Fitting an antibody to a MarR family regulator

A site that mixes greasy and charged side chains asks two things of an antibody: cover the nonpolar surface closely, and leave each nearby charge with a partner or with access to water. The target here, a MarR family winged helix-turn-helix transcriptional regulator from Micrococcaceae, poses this problem on a largely helical surface where leucine, alanine and phenylalanine lie beside arginines and acidic residues.

The target sequence is: MATPQDRQLVDQWRGIQSTYFRTAAAIDRALESKFSIGLTEFEILDLVAESTDAACRMKQLGERTPMTQSAMSKVVDRLDKAGLISRQSCEDDRRSLFLELTDAGRALHREAAIEHRALLRENLGND

The starting antibody Fv is: VH: EVQLLESGGGLVQPGGSLRLSCAASGFDFKGNLLSWVRQAPGKGLEWVSAIFPGISFTYYADSVKGRFTISRDNSKNTLYLQMNSLRAEDTAVYYCAKDRYKSKDRYFWGQGTLVTVSS VL: DIVMTQSPDSLAVSLGERATINCKSSQSLEEDFKGINDLAWYQQKPGQPPKLLIYWASTRASGVPDRFSGSGSGTDFTLTISSLQAEDVAVYYCQQIYTLKKTFGQGTKVEIK

Predicted starting complex, target first:
């Protein structure tokens, strides 16, 4: 049987989950409506936009996101096809990918980030 | 060699419609953001519309939103601009342009096609 | 929309002298982290489409002579032609490439004095 302390921990965990899923759903809907990209695509764009390194960033990107390498590769492929990022393999390490935003990717990310941060303030700033 | 060739311009009465085409070659057409820019006679440049590759995202200047529709046919390497409810102020040379995709690519512009809207 | 304002509207300069064109944006065009300014300069000669001269405020496009240079950041930008040549007679436009709606300045006509 769960102790009173265990019940309190479960309630806290469920509160965290509720806040996350509500916030993520709100952002995903807004980004899809306004920019035809989802939250997952935006989060990858956001991480690439923050990157200061110039070479072979796929492994480093994977360390900064909870996504699997396979899931991240699929998102990167969709962004490449959409003309928002470009990728090419490194000559020195063929398992490493170099990622950069295109000019269009930077412009779309910049406008989408305004919406993203506004929704974060709305959903997380209530505390 | 990048080439962009606009066509379909002409004389049309106010309230009429016209469809512009831009035939493209020398680059990966379906992977590029494409746009229309216009220039009224003796005036400056005005961005009109653009279409993203690979997603269903298009966007327009306020002056043409609801009247103009940008589209592309990747099988024919052709960009289109459907212009409806034309007004005298839409009179301009219309340029097709490709946006820079990678840091090495450059913006390219076609030679333009003239649209004249008058009675 | 970001409004782009050029000055002067027209400019007459002697051959071999410096021409300076200013462009001001209604908001900053600077990236948050990399210091890139999302501004381009175009040259348009009579009867021709525009030709890209400068992108990212100061990077010269391929094939553009060294006498063309761009500078500035944030909201204030300058195109300089260090020694005006006869073939530089044209209208020059700045363009912000910061937002999806890539607006232009009104243009500056450069003539030989």
């Amino acid at each position: 049987m769960a102790t009173p302390q265990d019940r309190q921990l479960v309630d806290q965990w469920r509160g965290i989950q509720s806040t996350y899923f509500r916030t993520a759903a709100a952002i995903d809907r807004a980004l899809e409506s306004k920019f035809s990209i989802g939250l997952t695509e935006f989060e990858i764009l956001d991480l690439v936009a923050e990157s200061t390194d110039a070479a072979c960033r796929m492994k480093q990107l994977g360390e900064r996101t909870p996504m699997t390498q396979s899931a991240m590769s699929k998102v990167v492929d969709r962004l490449d096809k959409a003309g928002l990022i470009s990728r090419q393999s490194c000559e020195d390490d063929r398992r490493s990918l170099f990622l950069e935003l295109t000019d269009a990717g930077r412009a779309l990310h910049r406008e989408a980030a305004i919406e993203h941060r506004a929704l974060l303030r709305e959903n997380l700033g209530n505390d | 060699e990048v080439q962009l060739l606009e066509s379909g311009g002409g004389l049309v009465q106010p309230g009429g419609s016209l469809r512009l085409s831009c035939a493209a070659s020398g680059f990966d057409f379906k992977g590029n953001l494409l746009s229309w820019v216009r220039q009224a006679p003796g005036k400056g440049l005005e961005w009109v519309s653009a279409i993203f590759p690979g997603i269903s995202f298009t966007y327009y200047a306020d002056s043409v939103k609801g009247r103009f529709t940008i589209s592309r046919d990747n099988s024919k390497n052709t960009l289109y601009l459907q212009m409806n409810s034309l007004r005298a102020e839409d009179t301009a040379v219309y340029y097709c342009a490709k946006d820079r995709y990678k840091s090495k690519d450059r913006y390219f512009w076609g030679q333009g096609t003239l649209v004249t809207v008058s009675s | 929309d970001i409004v782009m304002t050029q000055s002067p509207d027209s400019l007459a300069v002697s051959l071999g002298e410096r021409a300076t064109i200013n462009c001001k944006s209604s908001q900053s065009l600077e990236e948050d982290f990399k210091g890139i300014n999302d501004l381009a300069w175009y040259q348009q000669k009579p009867g021709q489409p525009p030709k890209l001269l400068i992108y990212w405020a100061s990077t010269r496009a391929s094939g553009v002579p060294d006498r063309f240079s761009g500078s500035g950041s944030g909201t204030d930008f300058t195109l300089t032609i260090s020694s005006l040549q006869a073939e530089d007679v044209a209208v020059y436009y700045c363009q912000q490439i910061y937002t999806l709606k890539k607006t232009f300045g009104q243009g500056t006509k450069v003539e030989i004095k």

Antibody residues are marked VH or VL and numbered sequentially along each chain, not by an antibody numbering scheme. All structures and effects on binding are computed, not measured, and reflect a prediction model's judgment of the interface. Each mutant is built on the baseline, the best design so far, and compared with it.

The first mutant combines VH P53G, VH S56R and VL L100V. In CDR-H2, the proline rests on target A82 and the serine makes a backbone hydrogen bond to target S36. In CDR-L3, the leucine lies against target A107, L108 and E111. By the model, this mutant is far less likely to bind. It has no reliable placement on the target, and the damage cannot be assigned to any one substitution.

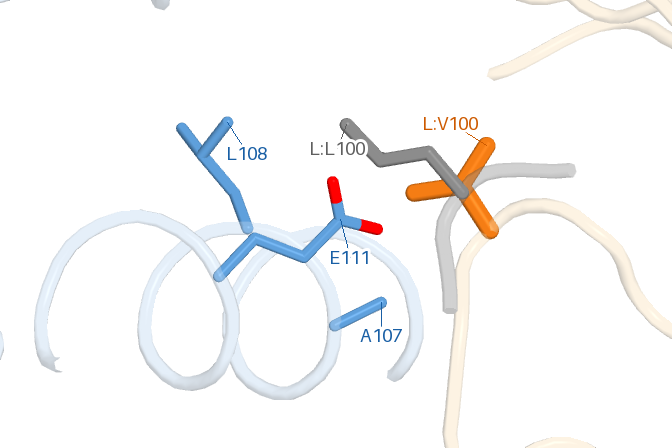
VL L100V is shown with target A107, L108 and E111, with the old side chain in gray, the new one in orange and target residues in blue. Each close-up shows one of several predicted models, with close polar atoms joined by dashes; the text goes by what most predictions agree on, which may be fewer bonds.

VL L100D changes only that leucine, which also forms a backbone hydrogen bond with target E111. The substitution is expected to hurt badly, and no convincing complex emerges. A carboxylate probably suits neither the nonpolar surface of target A107 and L108 nor the negative charge of E111.

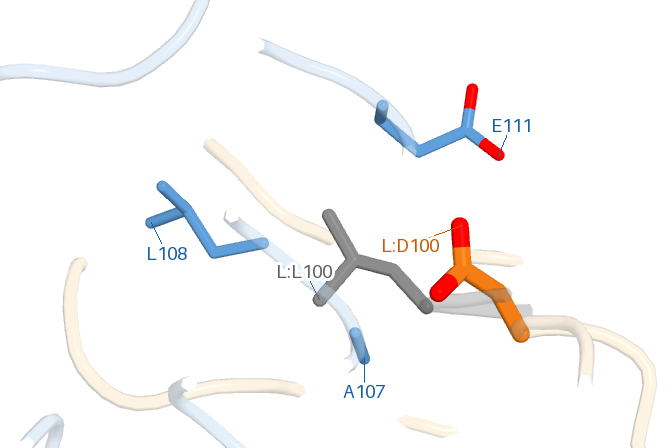
VL L100D is shown beside target A107, L108 and E111.

VH G54V adds a branched side chain in CDR-H2, where the glycine only grazes target K81 and A82. Binding becomes much less likely in the model, which cannot settle on a docked arrangement. Glycine may be needed for its small size or for a backbone shape that valine adopts poorly.

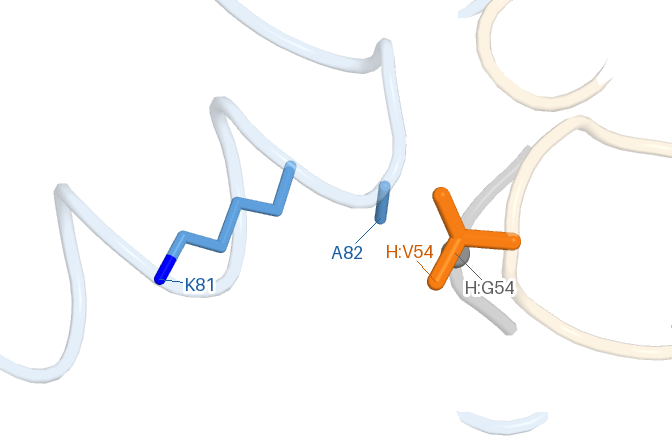
VH G54V appears with target K81 and A82.

VL E31D shortens a CDR-L1 side chain that forms salt bridges with target R106 and R110. This mutant is far more likely to bind, by the model, and becomes the baseline. The aspartate keeps only the bridge to R110, while VL I36 now meets target R106 and VL I97 meets target D103. VH R100 no longer sits near the like charge of target R106, although VL D38 approaches target D103 and two hydrogen bonds are lost. The shorter acid may let the surrounding loops fit more snugly, outweighing those costs.

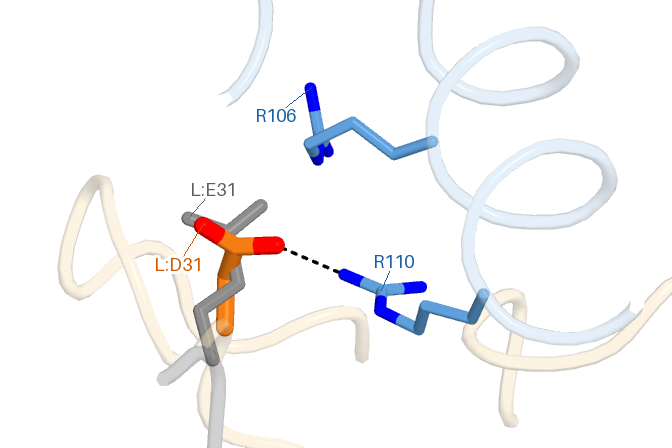
VL E31D is shown with target R106 and R110.

The next mutant carries VH S56T, VL I36L and VL L100F. In the baseline, the serine brushes target S36, the isoleucine leans on target R106, and the leucine contacts target F35, A107, L108 and E111. Together the substitutions are expected to hurt greatly. With no trustworthy pose to inspect, crowding by the phenylalanine is only one possible cause.

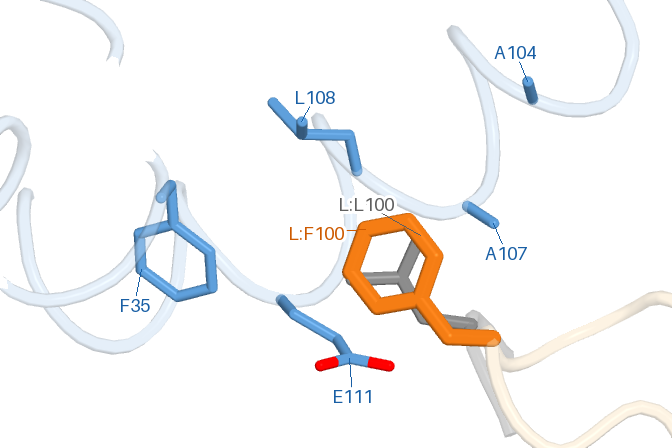
VL L100F is shown among target F35, A104, A107, L108 and E111.

VH I55F, VH Y101N and VL Y98T alter three loops at once. VH I55 touches target A82, VH Y101 lies over target G83 and T102, and VL Y98 holds target R110 through packing and a backbone hydrogen bond. The model finds this mutant less likely to bind. Neither new VH residue keeps a stable contact, though the threonine still packs against and hydrogen-bonds to R110. That arginine loses its salt bridges to VL D31 and VL D38, a plausible cost that new contacts elsewhere seem not to repay.

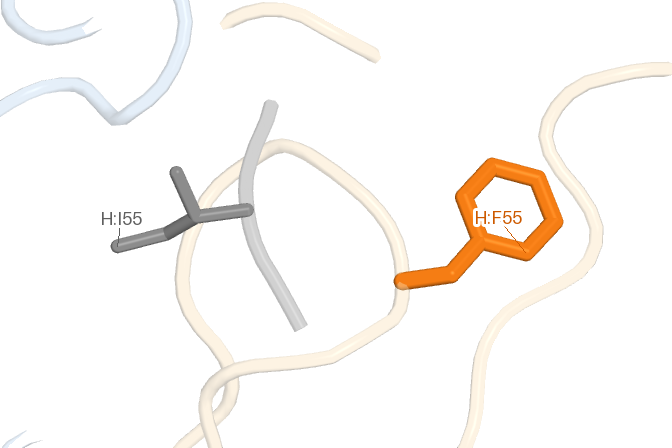
VH I55F is shown with the old binder laid onto the new pose and no target residue close enough to draw.

VH K104N removes a positive charge from a CDR-H3 position with no persistent target contact. Predicted binding is essentially unchanged, so the baseline stays. The asparagine also finds no partner, which probably explains the indifference.

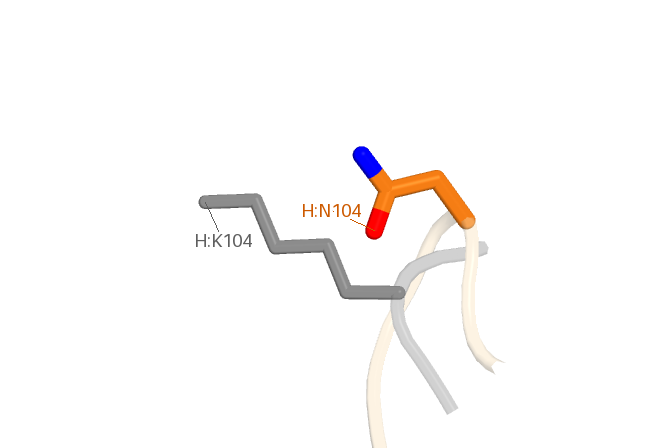
VH K104N is shown with no target residue near enough to draw.

VH S56E puts an acid in place of the serine that lightly touches target S36. It is expected neither to help nor to hurt, and is not kept. The glutamate makes no lasting contact and may simply face water. Small shifts elsewhere, including VL W56 meeting target D103, bring no net gain.

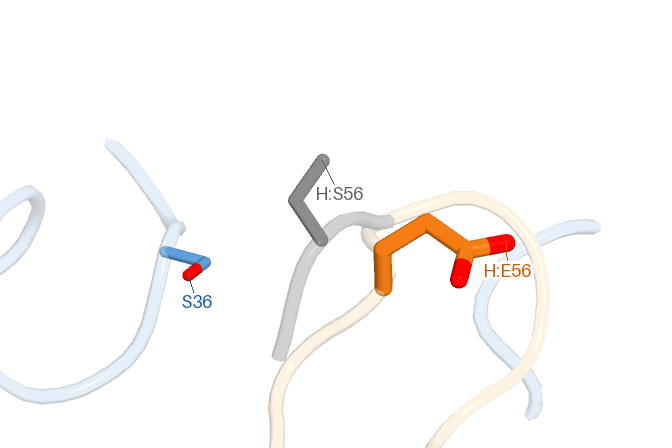
VH S56E appears next to target S36.

Another mutant joins VH P53G, VH I55V and VH Y101W. The proline and isoleucine both rest on target A82, and the tyrosine on target G83 and T102. The modelled chance of binding falls sharply. The glycine hardly reaches A82, the valine contacts target S36 instead, and the tryptophan retains only G83. VH F52, VH F57 and VL L100 also lose contact with target A104, L108 and F35, respectively. This suggests a general loosening of nonpolar packing, though no single substitution can be blamed.

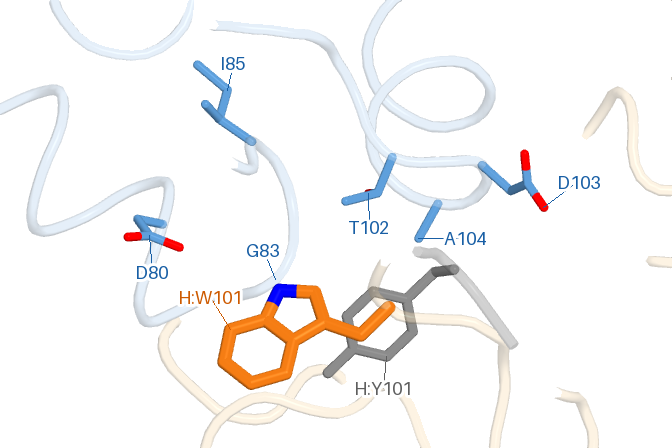
VH Y101W is shown with target D80, G83, I85, T102, D103 and A104.

VH F57W enlarges a CDR-H2 ring that sits against target F35 and L108. By the model, the result is much less likely to bind. Yet the tryptophan keeps both contacts, packs against target K34 and hydrogen-bonds to its backbone. VL L100 loses touch with target F35, so the larger ring may disturb its neighbors, but the contacts do not readily explain so large a drop.

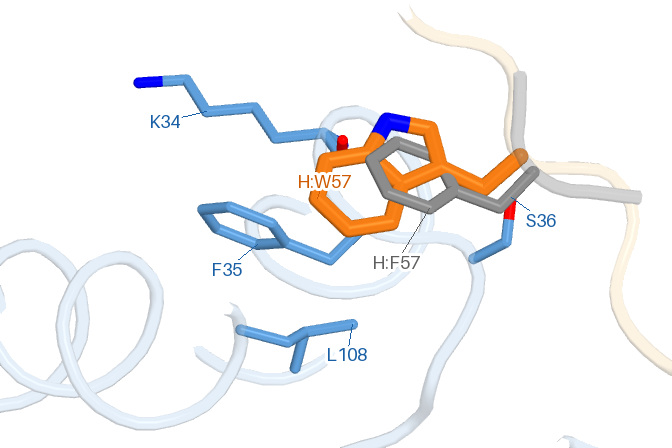
VH F57W is shown with target K34, F35, S36 and L108.

VH F57L replaces the same ring, this time alongside VL G35P and VL I97W. The glycine has no regular target contact, and the isoleucine touches target D103. The combination is expected to help, and all three substitutions enter the baseline. The leucine keeps target F35 but gives up L108, the tryptophan lies against target D103, and VH I55 gains a contact with target S36. The proline makes no steady contact but might stiffen CDR-L1. Any of the three could account for the benefit.

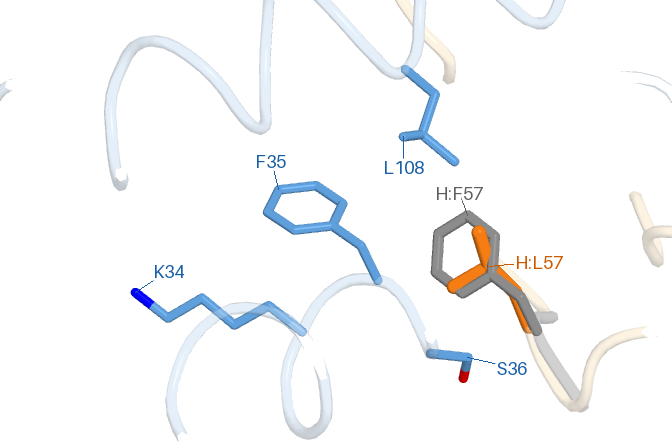
VH F57L is shown with target K34, F35, S36 and L108.

VH N32Y introduces an aromatic ring in CDR-H1, where the asparagine does not engage the target. The mutant is about as likely to bind as the baseline, by the model, and is set aside. Even the larger tyrosine finds no stable contact, so this position seems to lie outside the working interface.

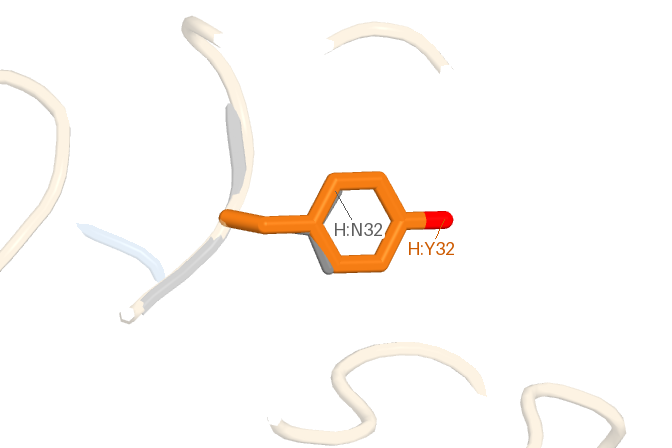
VH N32Y is shown with no target residue within drawing range.

VL D31E restores the longer acid in place of the aspartate that pairs with target R110. The reversal is expected to hurt severely. The glutamate bridges both target R106 and R110 and packs against R106, while VL I36 loses its contact with that arginine. In two backgrounds, then, the preferred design has aspartate here and VL I36 against R106. That fit may matter more than an extra salt bridge.

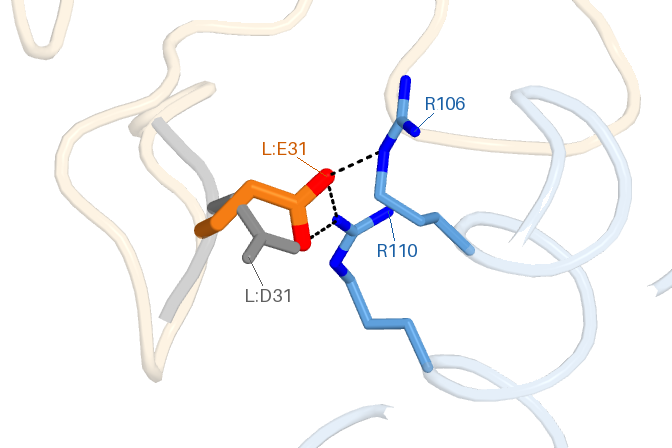
VL D31E appears with target R106 and R110.

VL L100Y places a large ring where the leucine nestles against target A107, L108 and E111. The model makes binding far less likely. Of these contacts, the tyrosine retains only packing with E111, and the backbone hydrogen bond is gone. The spot appears to be sized for leucine, which would also fit the results with aspartate and with the mutants containing valine or phenylalanine.

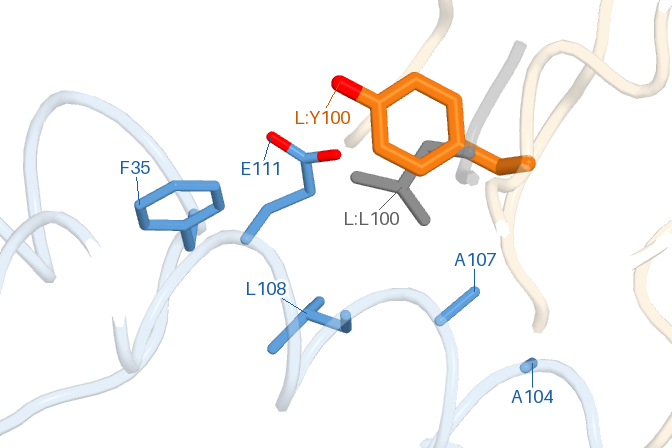
VL L100Y is shown among target F35, A104, A107, L108 and E111.

VH K104N is now tested on the updated baseline, where the lysine still has no steady partner. Again, no real change in binding is predicted, and the lysine stays. The asparagine remains unengaged, suggesting that charge here matters little to the interface.

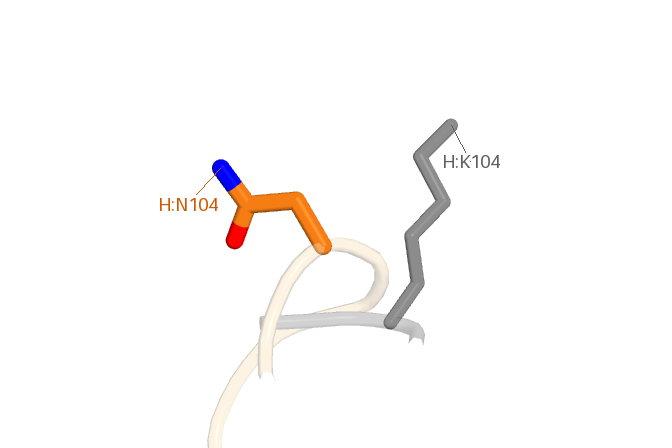
VH K104N is shown without target residues, as none lies close enough.

The best design overall carries VH F57L, VL E31D, VL G35P and VL I97W. It has a confidently predicted interface and is far more likely to bind than the starting antibody, by the model.

Its sequence is: VH: EVQLLESGGGLVQPGGSLRLSCAASGFDFKGNLLSWVRQAPGKGLEWVSAIFPGISLTYYADSVKGRFTISRDNSKNTLYLQMNSLRAEDTAVYYCAKDRYKSKDRYFWGQGTLVTVSS VL: DIVMTQSPDSLAVSLGERATINCKSSQSLEDDFKPINDLAWYQQKPGQPPKLLIYWASTRASGVPDRFSGSGSGTDFTLTISSLQAEDVAVYYCQQWYTLKKTFGQGTKVEIK

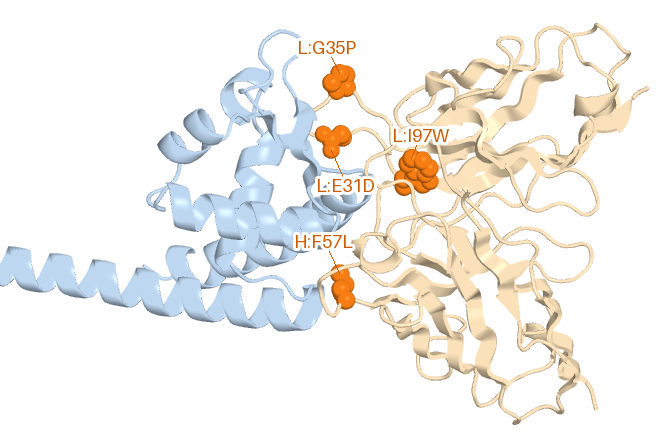
The whole final complex is shown with the target in pale blue, the binder in pale orange and the side chains that differ from the start as orange spheres.

Against this target, the predictions favor short acids facing the arginines. VL D31 pairs with target R110, VL D38 pairs with both R106 and R110, and VL I36 and VL Y98 pack alongside. Aspartate at VL 31 is the one gain traced to a single substitution. Target D103 is met by a salt bridge from VH R100, a hydrogen bond from VL W56 and packing from VL W97.

On the nonpolar surface, the predictions favor leucine at VL 100 against target A107 and L108, with VH F52 covering target L84, A104 and L108. Leucine at VH 57 is accommodated beside target F35, though it is favored only as part of a set with VL P35 and VL W97. They also favor keeping glycine at VH 54 and, on the weaker evidence of combined substitutions, VH P53, I55 and Y101 around target A82 and G83. The changes they argue against are an acid or an aromatic ring at VL 100, tryptophan at VH 57, valine at VH 54 and glutamate at VL 31, even where the new side chain adds contacts.